# A minibinder on a PUA-like domain protein

Let's begin with the surface to be covered: a stretch of aliphatic and aromatic side chains, with an acidic spot beside it, an arginine-rich segment at one end and a lysine-bearing loop at the other. It belongs to the rRNA small subunit methyltransferase F RNA-binding PUA-like domain-containing protein from Thermococci.

Target sequence: MSDGKGNPRNEIGKTSDAELVKRLLMENYGYAPDLIYEIRGNHQKVYAYKPCELKISDTGRRGVYFGRIESDGIRLTIEGAFLVGPKATKNVVELDDERARRYLAGESVEVDVPDGWVLLKWRSYYLGSAKAKAGRLLNYVPKERRLRIGR

The starting binder, 80 residues long, laid its first helix along this surface.

Starting sequence: MKNLFKGFSGRDSILGIVLKAVARTLRMYVREEVVSFLKEFRGFFIKAAGDNEELKKKFLDPESLSNEELKEVLRDLASI

Every structure and effect here came from computational prediction, and none was confirmed by experiment. Each design was compared with its parent, the best design up to that point, and I'll say whenever the parent changed. Residues belong to the binder unless I assign them to the target.

## Design 1

We start with I to Q at position 17, which was predicted to be neutral and was not kept. In the first helix, glutamine still lay against target L104 but exchanged contact with target L147 for a hydrogen bond to the backbone of target R145, apparently an even trade.

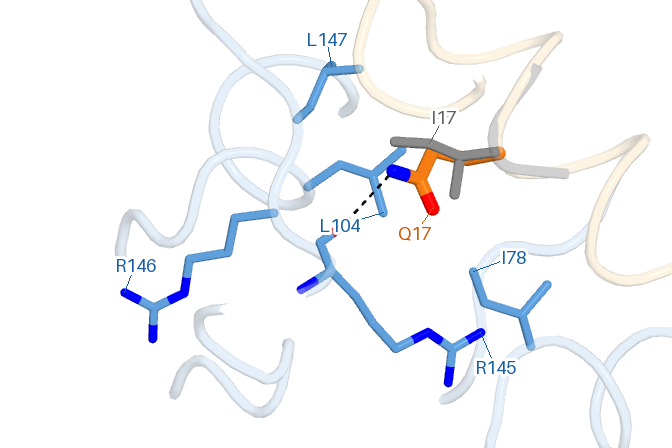
I to Q at position 17, with the old side chain gray, the new one orange, and target residues including L104, R145 and L147 blue. Only one of the repeated predictions is pictured each time, with dashes for its possible hydrogen bonds; the description keeps to bonds found in a majority of the models.

## Design 2

F to H at position 41 came out ahead in the prediction and gave a new parent. Both rings reached from the second helix to target Y125, but histidine also hydrogen-bonded to it. That may have outweighed the loss of E33's salt bridge to target K50.

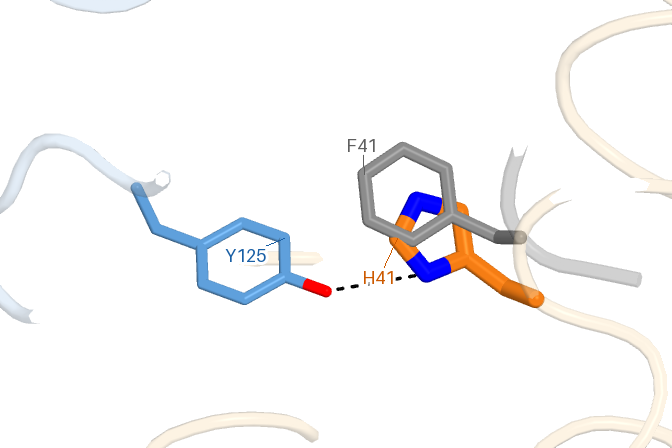
F to H at position 41, beside target Y125.

## Design 3

L to V at position 19, with Y to W at position 29, was computed to be unfavorable. Valine gave up a faint touch on target Y125. The loop tryptophan added target L35 and Y49, but M28 lost target Y49 and K50, so the larger ring may have crowded its neighbor.

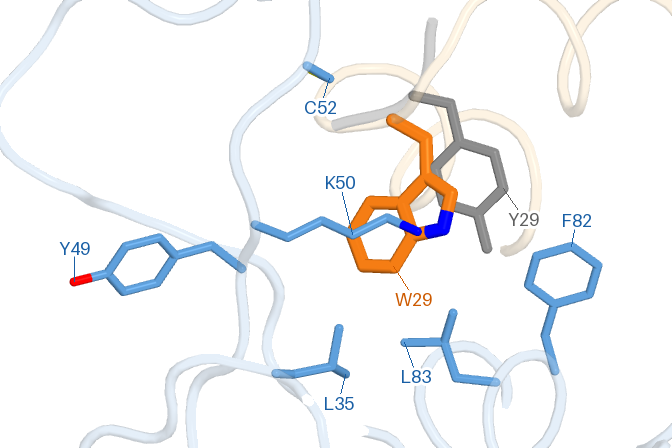
Y to W at position 29, near target L35, Y49, K50 and L83.

## Design 4

For T to V at position 25 and R to E at position 75, the predicted effect was positive, and both were carried forward. Valine kept target F82 and L83 and added target E79, while E75, in the fourth helix, only grazed target T59. Replacing a hydroxyl with a methyl plausibly suited the nonpolar patch, though neither substitution was tried alone.

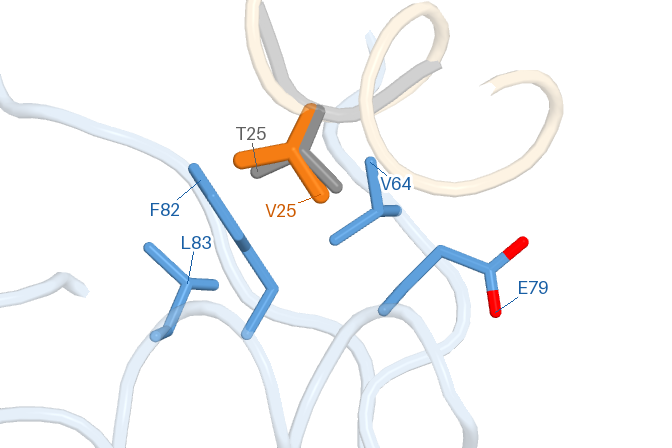
T to V at position 25, facing target E79, F82 and L83.

## Design 5

R to S at position 27, plus R to V at position 31, was expected to hurt. Both arginines had only skimmed the target loop around I56. The binder shifted, bringing H41 and F44 onto target F82, but these contacts did not explain the setback.

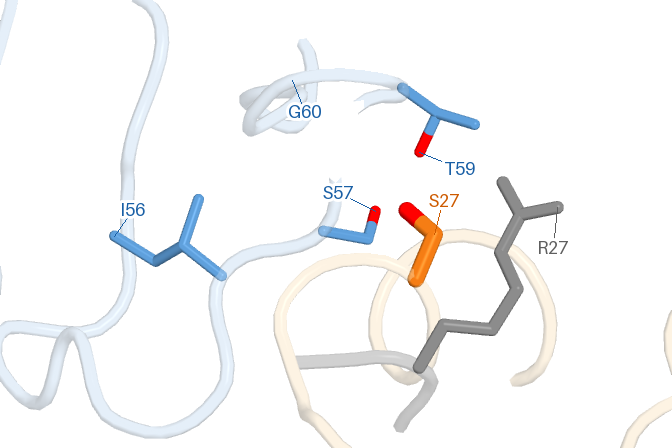
R to S at position 27, by target I56, S57 and T59.

## Design 6

Pairing V to Y at position 25 with Y to Q at position 29 came out behind in the prediction. Y25 retained only target L83, Q29 lost target K50, and A21 and R24 no longer rested against target E79. Tyrosine may have been too bulky for valine's place.

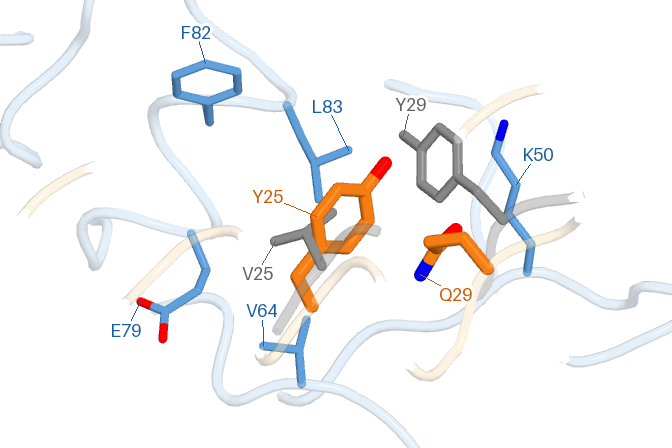
V to Y at position 25 and Y to Q at position 29, with target K50, E79, F82 and L83.

## Design 7

E to M at position 75 made no appreciable difference in the prediction, so glutamate stayed. Methionine found no lasting partner, suggesting that the brush with target T59 mattered little.

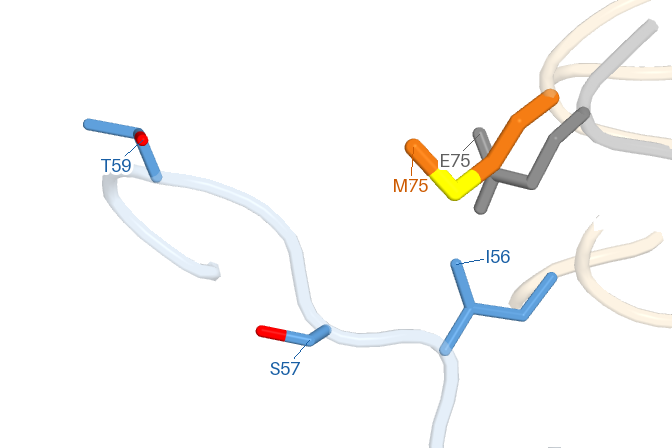
E to M at position 75, with target I56, S57 and T59.

## Design 8

R to Q at position 11 was computed to be neutral, and the parent stood. Glutamine preserved this loop residue's hydrogen bonds to the target backbone at R146 and R148, and added one at E144. Removing a positive charge beside target R148 brought no evident gain.

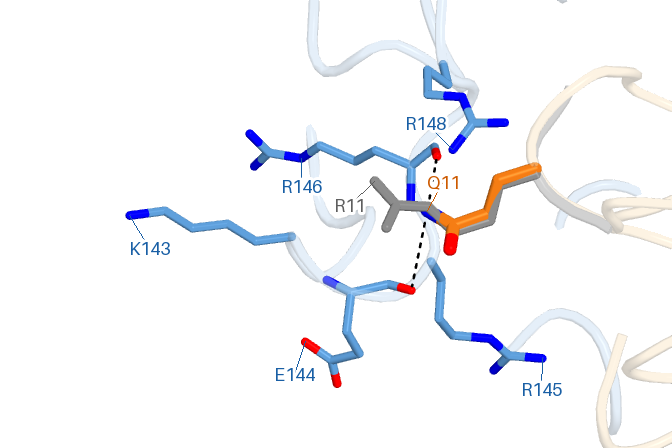
R to Q at position 11, alongside target E144, R146 and R148.

## Design 9

M to S at position 28 was predicted to be deleterious. From the end of the first helix, methionine had reached target Y49, K50 and V64. Serine held none of them, presumably being too short and polar.

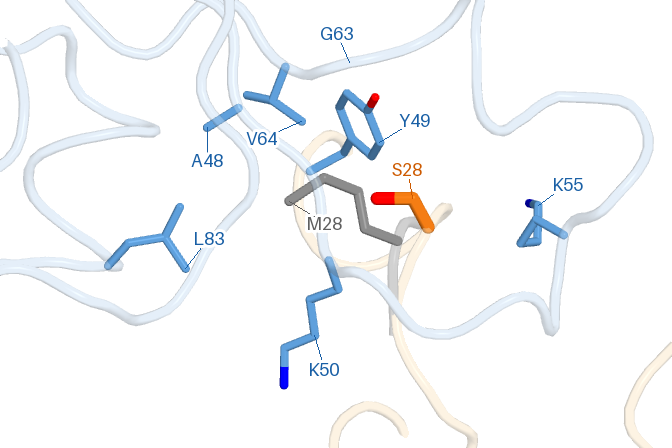
M to S at position 28, near target Y49, K50 and V64.

## Design 10

R to I at position 27 was expected to help, and this design became the parent. Like arginine, isoleucine made only glancing contact with the target loop around S57, now including G60. The contacts offered no clear reason for the gain.

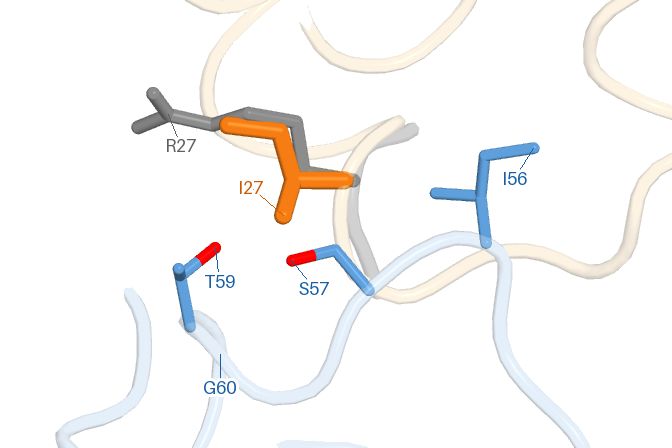
R to I at position 27, beside target I56, S57, T59 and G60.

## Design 11

M to E at position 28, together with L to Y at position 70, had a strongly negative predicted effect. Glutamate kept target K50 but lost target Y49, while position 70, in the fourth helix, and N67 both let go of target I56. A charge in methionine's nonpolar seat and a looser hold on the loop could each have contributed.

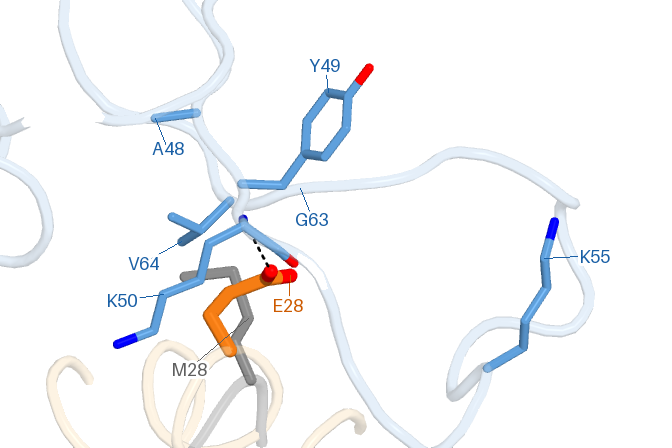
M to E at position 28, among target Y49, K50 and V64.

## Design 12

V to A at position 25 came out far behind in the prediction. Alanine reached only target F82, and Y29 lost its backbone hydrogen bond to target I56. Notice that just two carbons were removed, which suggests that filling this space mattered greatly.

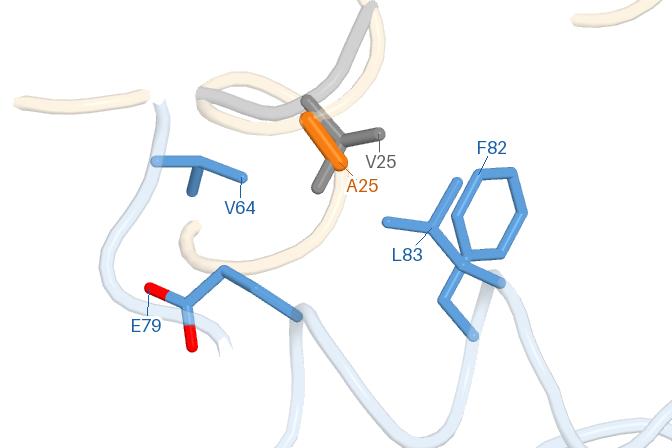
V to A at position 25, opposite target E79, F82 and L83.

## Design 13

R to F at position 11 and A to L at position 21 were computed to be highly unfavorable together. Phenylalanine lost the loop's hydrogen bonds to target R146 and R148. Leucine kept target I78 and E79 and reached target R145, perhaps crowding a tight spot under the first helix. Either could have been responsible.

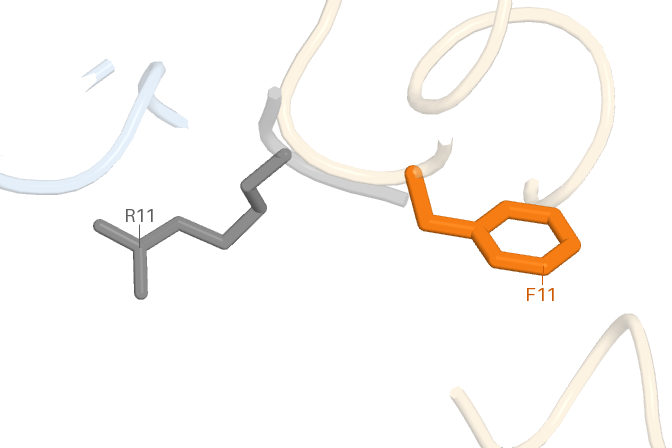
R to F at position 11, with the old binder overlaid on the new pose and no target residue near enough to draw.

## Design 14

D to N at position 12, with I to P at position 14, was expected to hurt badly. N12 gained a hydrogen bond to the backbone of target R148, but R11 lost its hold there, and proline exchanged target A100 for L147. Its rigid ring may have distorted the junction of loop and helix, although the pairing left the cause open.

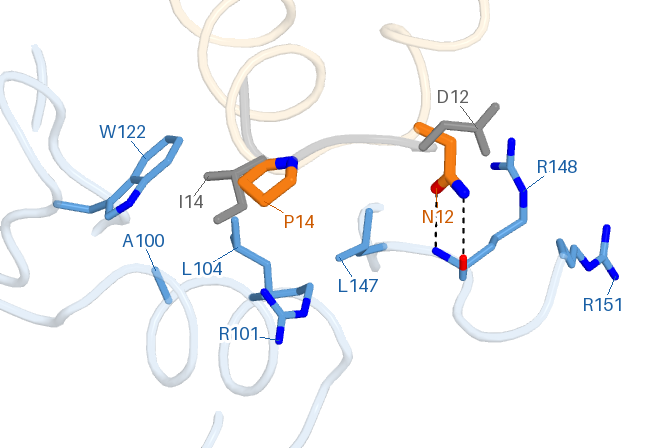
I to P at position 14 and D to N at position 12, with target A100, W122, L147 and R148.

## Design 15

V to N at position 18, plus V to F at position 25, was predicted to be severely deleterious. The valines had covered target Y125 and the target patch around F82. The new binder could not be placed reliably, so excess polarity at 18 and bulk at 25 remained guesses.

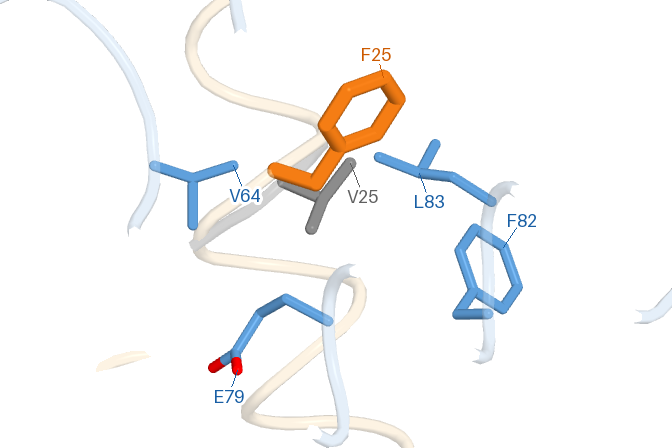
V to F at position 25, with target V64, E79, F82 and L83.

## Design 16

For R to K at position 11 and I to L at position 14, the predicted effect was negative. Lysine hydrogen-bonded to the target backbone at E144 instead of R146 and no longer lay along target R148. Leucine kept isoleucine's target partners, A100, R101, L104 and W122. That hinted at lysine as the cause, without excluding a poorer leucine fit.

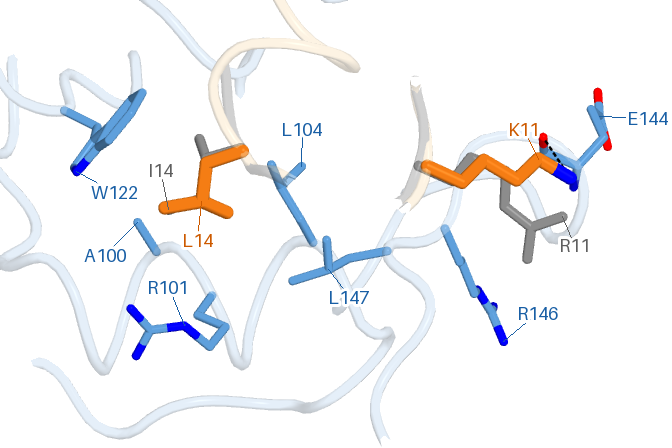
I to L at position 14 and R to K at position 11, near target L104, W122, E144 and R146.

## Design 17

I to N at position 27, with F to D at position 44, was predicted to be beneficial, and both entered the parent. Neither old side chain had engaged the target firmly. Now N27 hydrogen-bonded to target S57, and D44, in the second helix, took over from H41 in hydrogen-bonding to target Y125. Polar partners seemed to suit both sites, though the credit could not be divided.

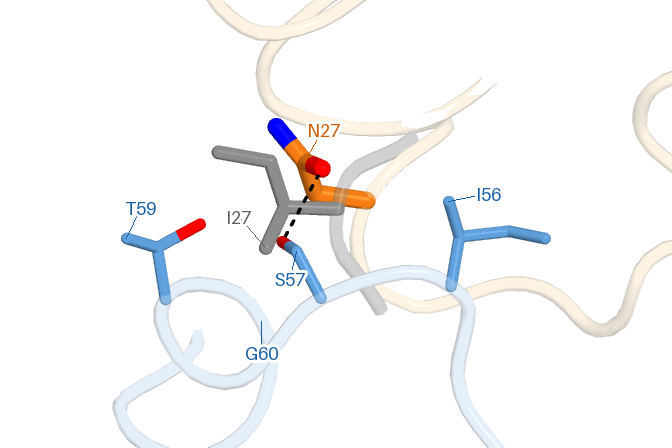
I to N at position 27, next to target I56, S57 and T59.

## Design 18

D to E at position 12 and N to F at position 27 together came out behind in the prediction. The longer acid lost the salt bridge to target R148, and S9's hydrogen bond there went too. Phenylalanine leaned on target S57 without asparagine's hydrogen bond. Either site's polar losses could account for the result.

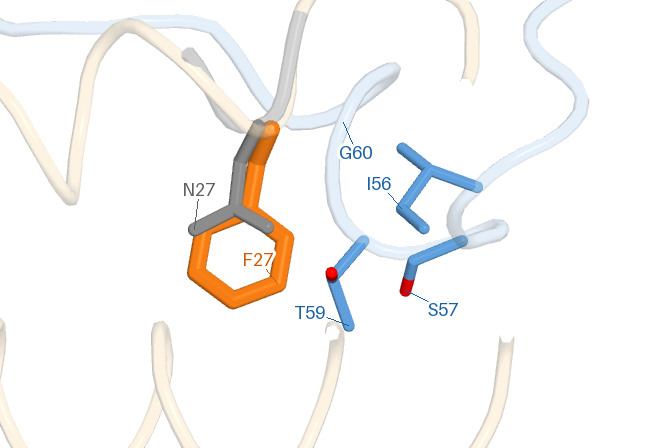
N to F at position 27, by target S57, T59 and G60.

## Design 19

V to K at position 18 was computed to be strongly unfavorable. Lysine kept target Y125, added target Y126 and L127, and hydrogen-bonded to that strand's backbone, while H41 lost its hydrogen bond to target S124. Burying a charge probably cost more than the added contacts returned.

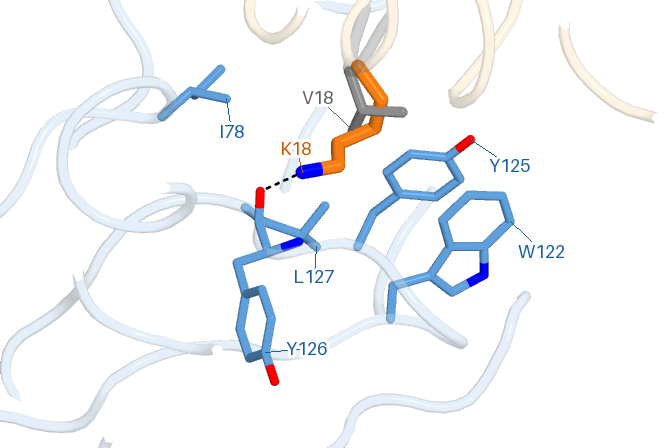
V to K at position 18, among target Y125, Y126 and L127.

## What this target wants

Design 17 was the best of the series, far ahead of the start in the prediction. It differed from the start in carrying V25, N27, H41, D44 and E75.

Final sequence: MKNLFKGFSGRDSILGIVLKAVARVLNMYVREEVVSFLKEHRGDFIKAAGDNEELKKKFLDPESLSNEELKEVLEDLASI

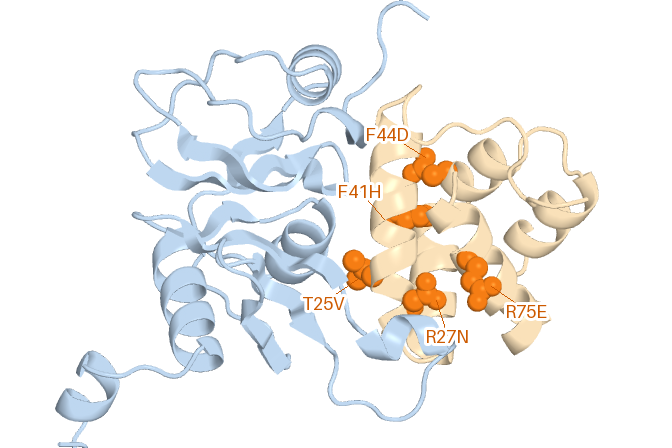
The final complex, with the target pale blue, the binder pale orange and side chains that differ from the start as orange spheres.

So what should you take away? The predictions favored a nonpolar face on the first helix: I14 against target L104 and W122, V18 on target Y125, V25 on target F82 and L83, and a long M28 reaching target Y49 and V64.

Around that face they favored polar partners: N27 for target S57, H41 and D44 for target S124 and Y125, and D12 for target R148, with arginine or glutamine at position 11 bonding to the target backbone. Positions 17 and 75 tolerated change.

The clearest things to avoid, by these predictions, were lysine at 18 and shrinking the side chain at 25 or 28. Aromatics at 11 or 25, proline at 14 and an acid at 28 also looked risky, though each was seen only alongside another substitution.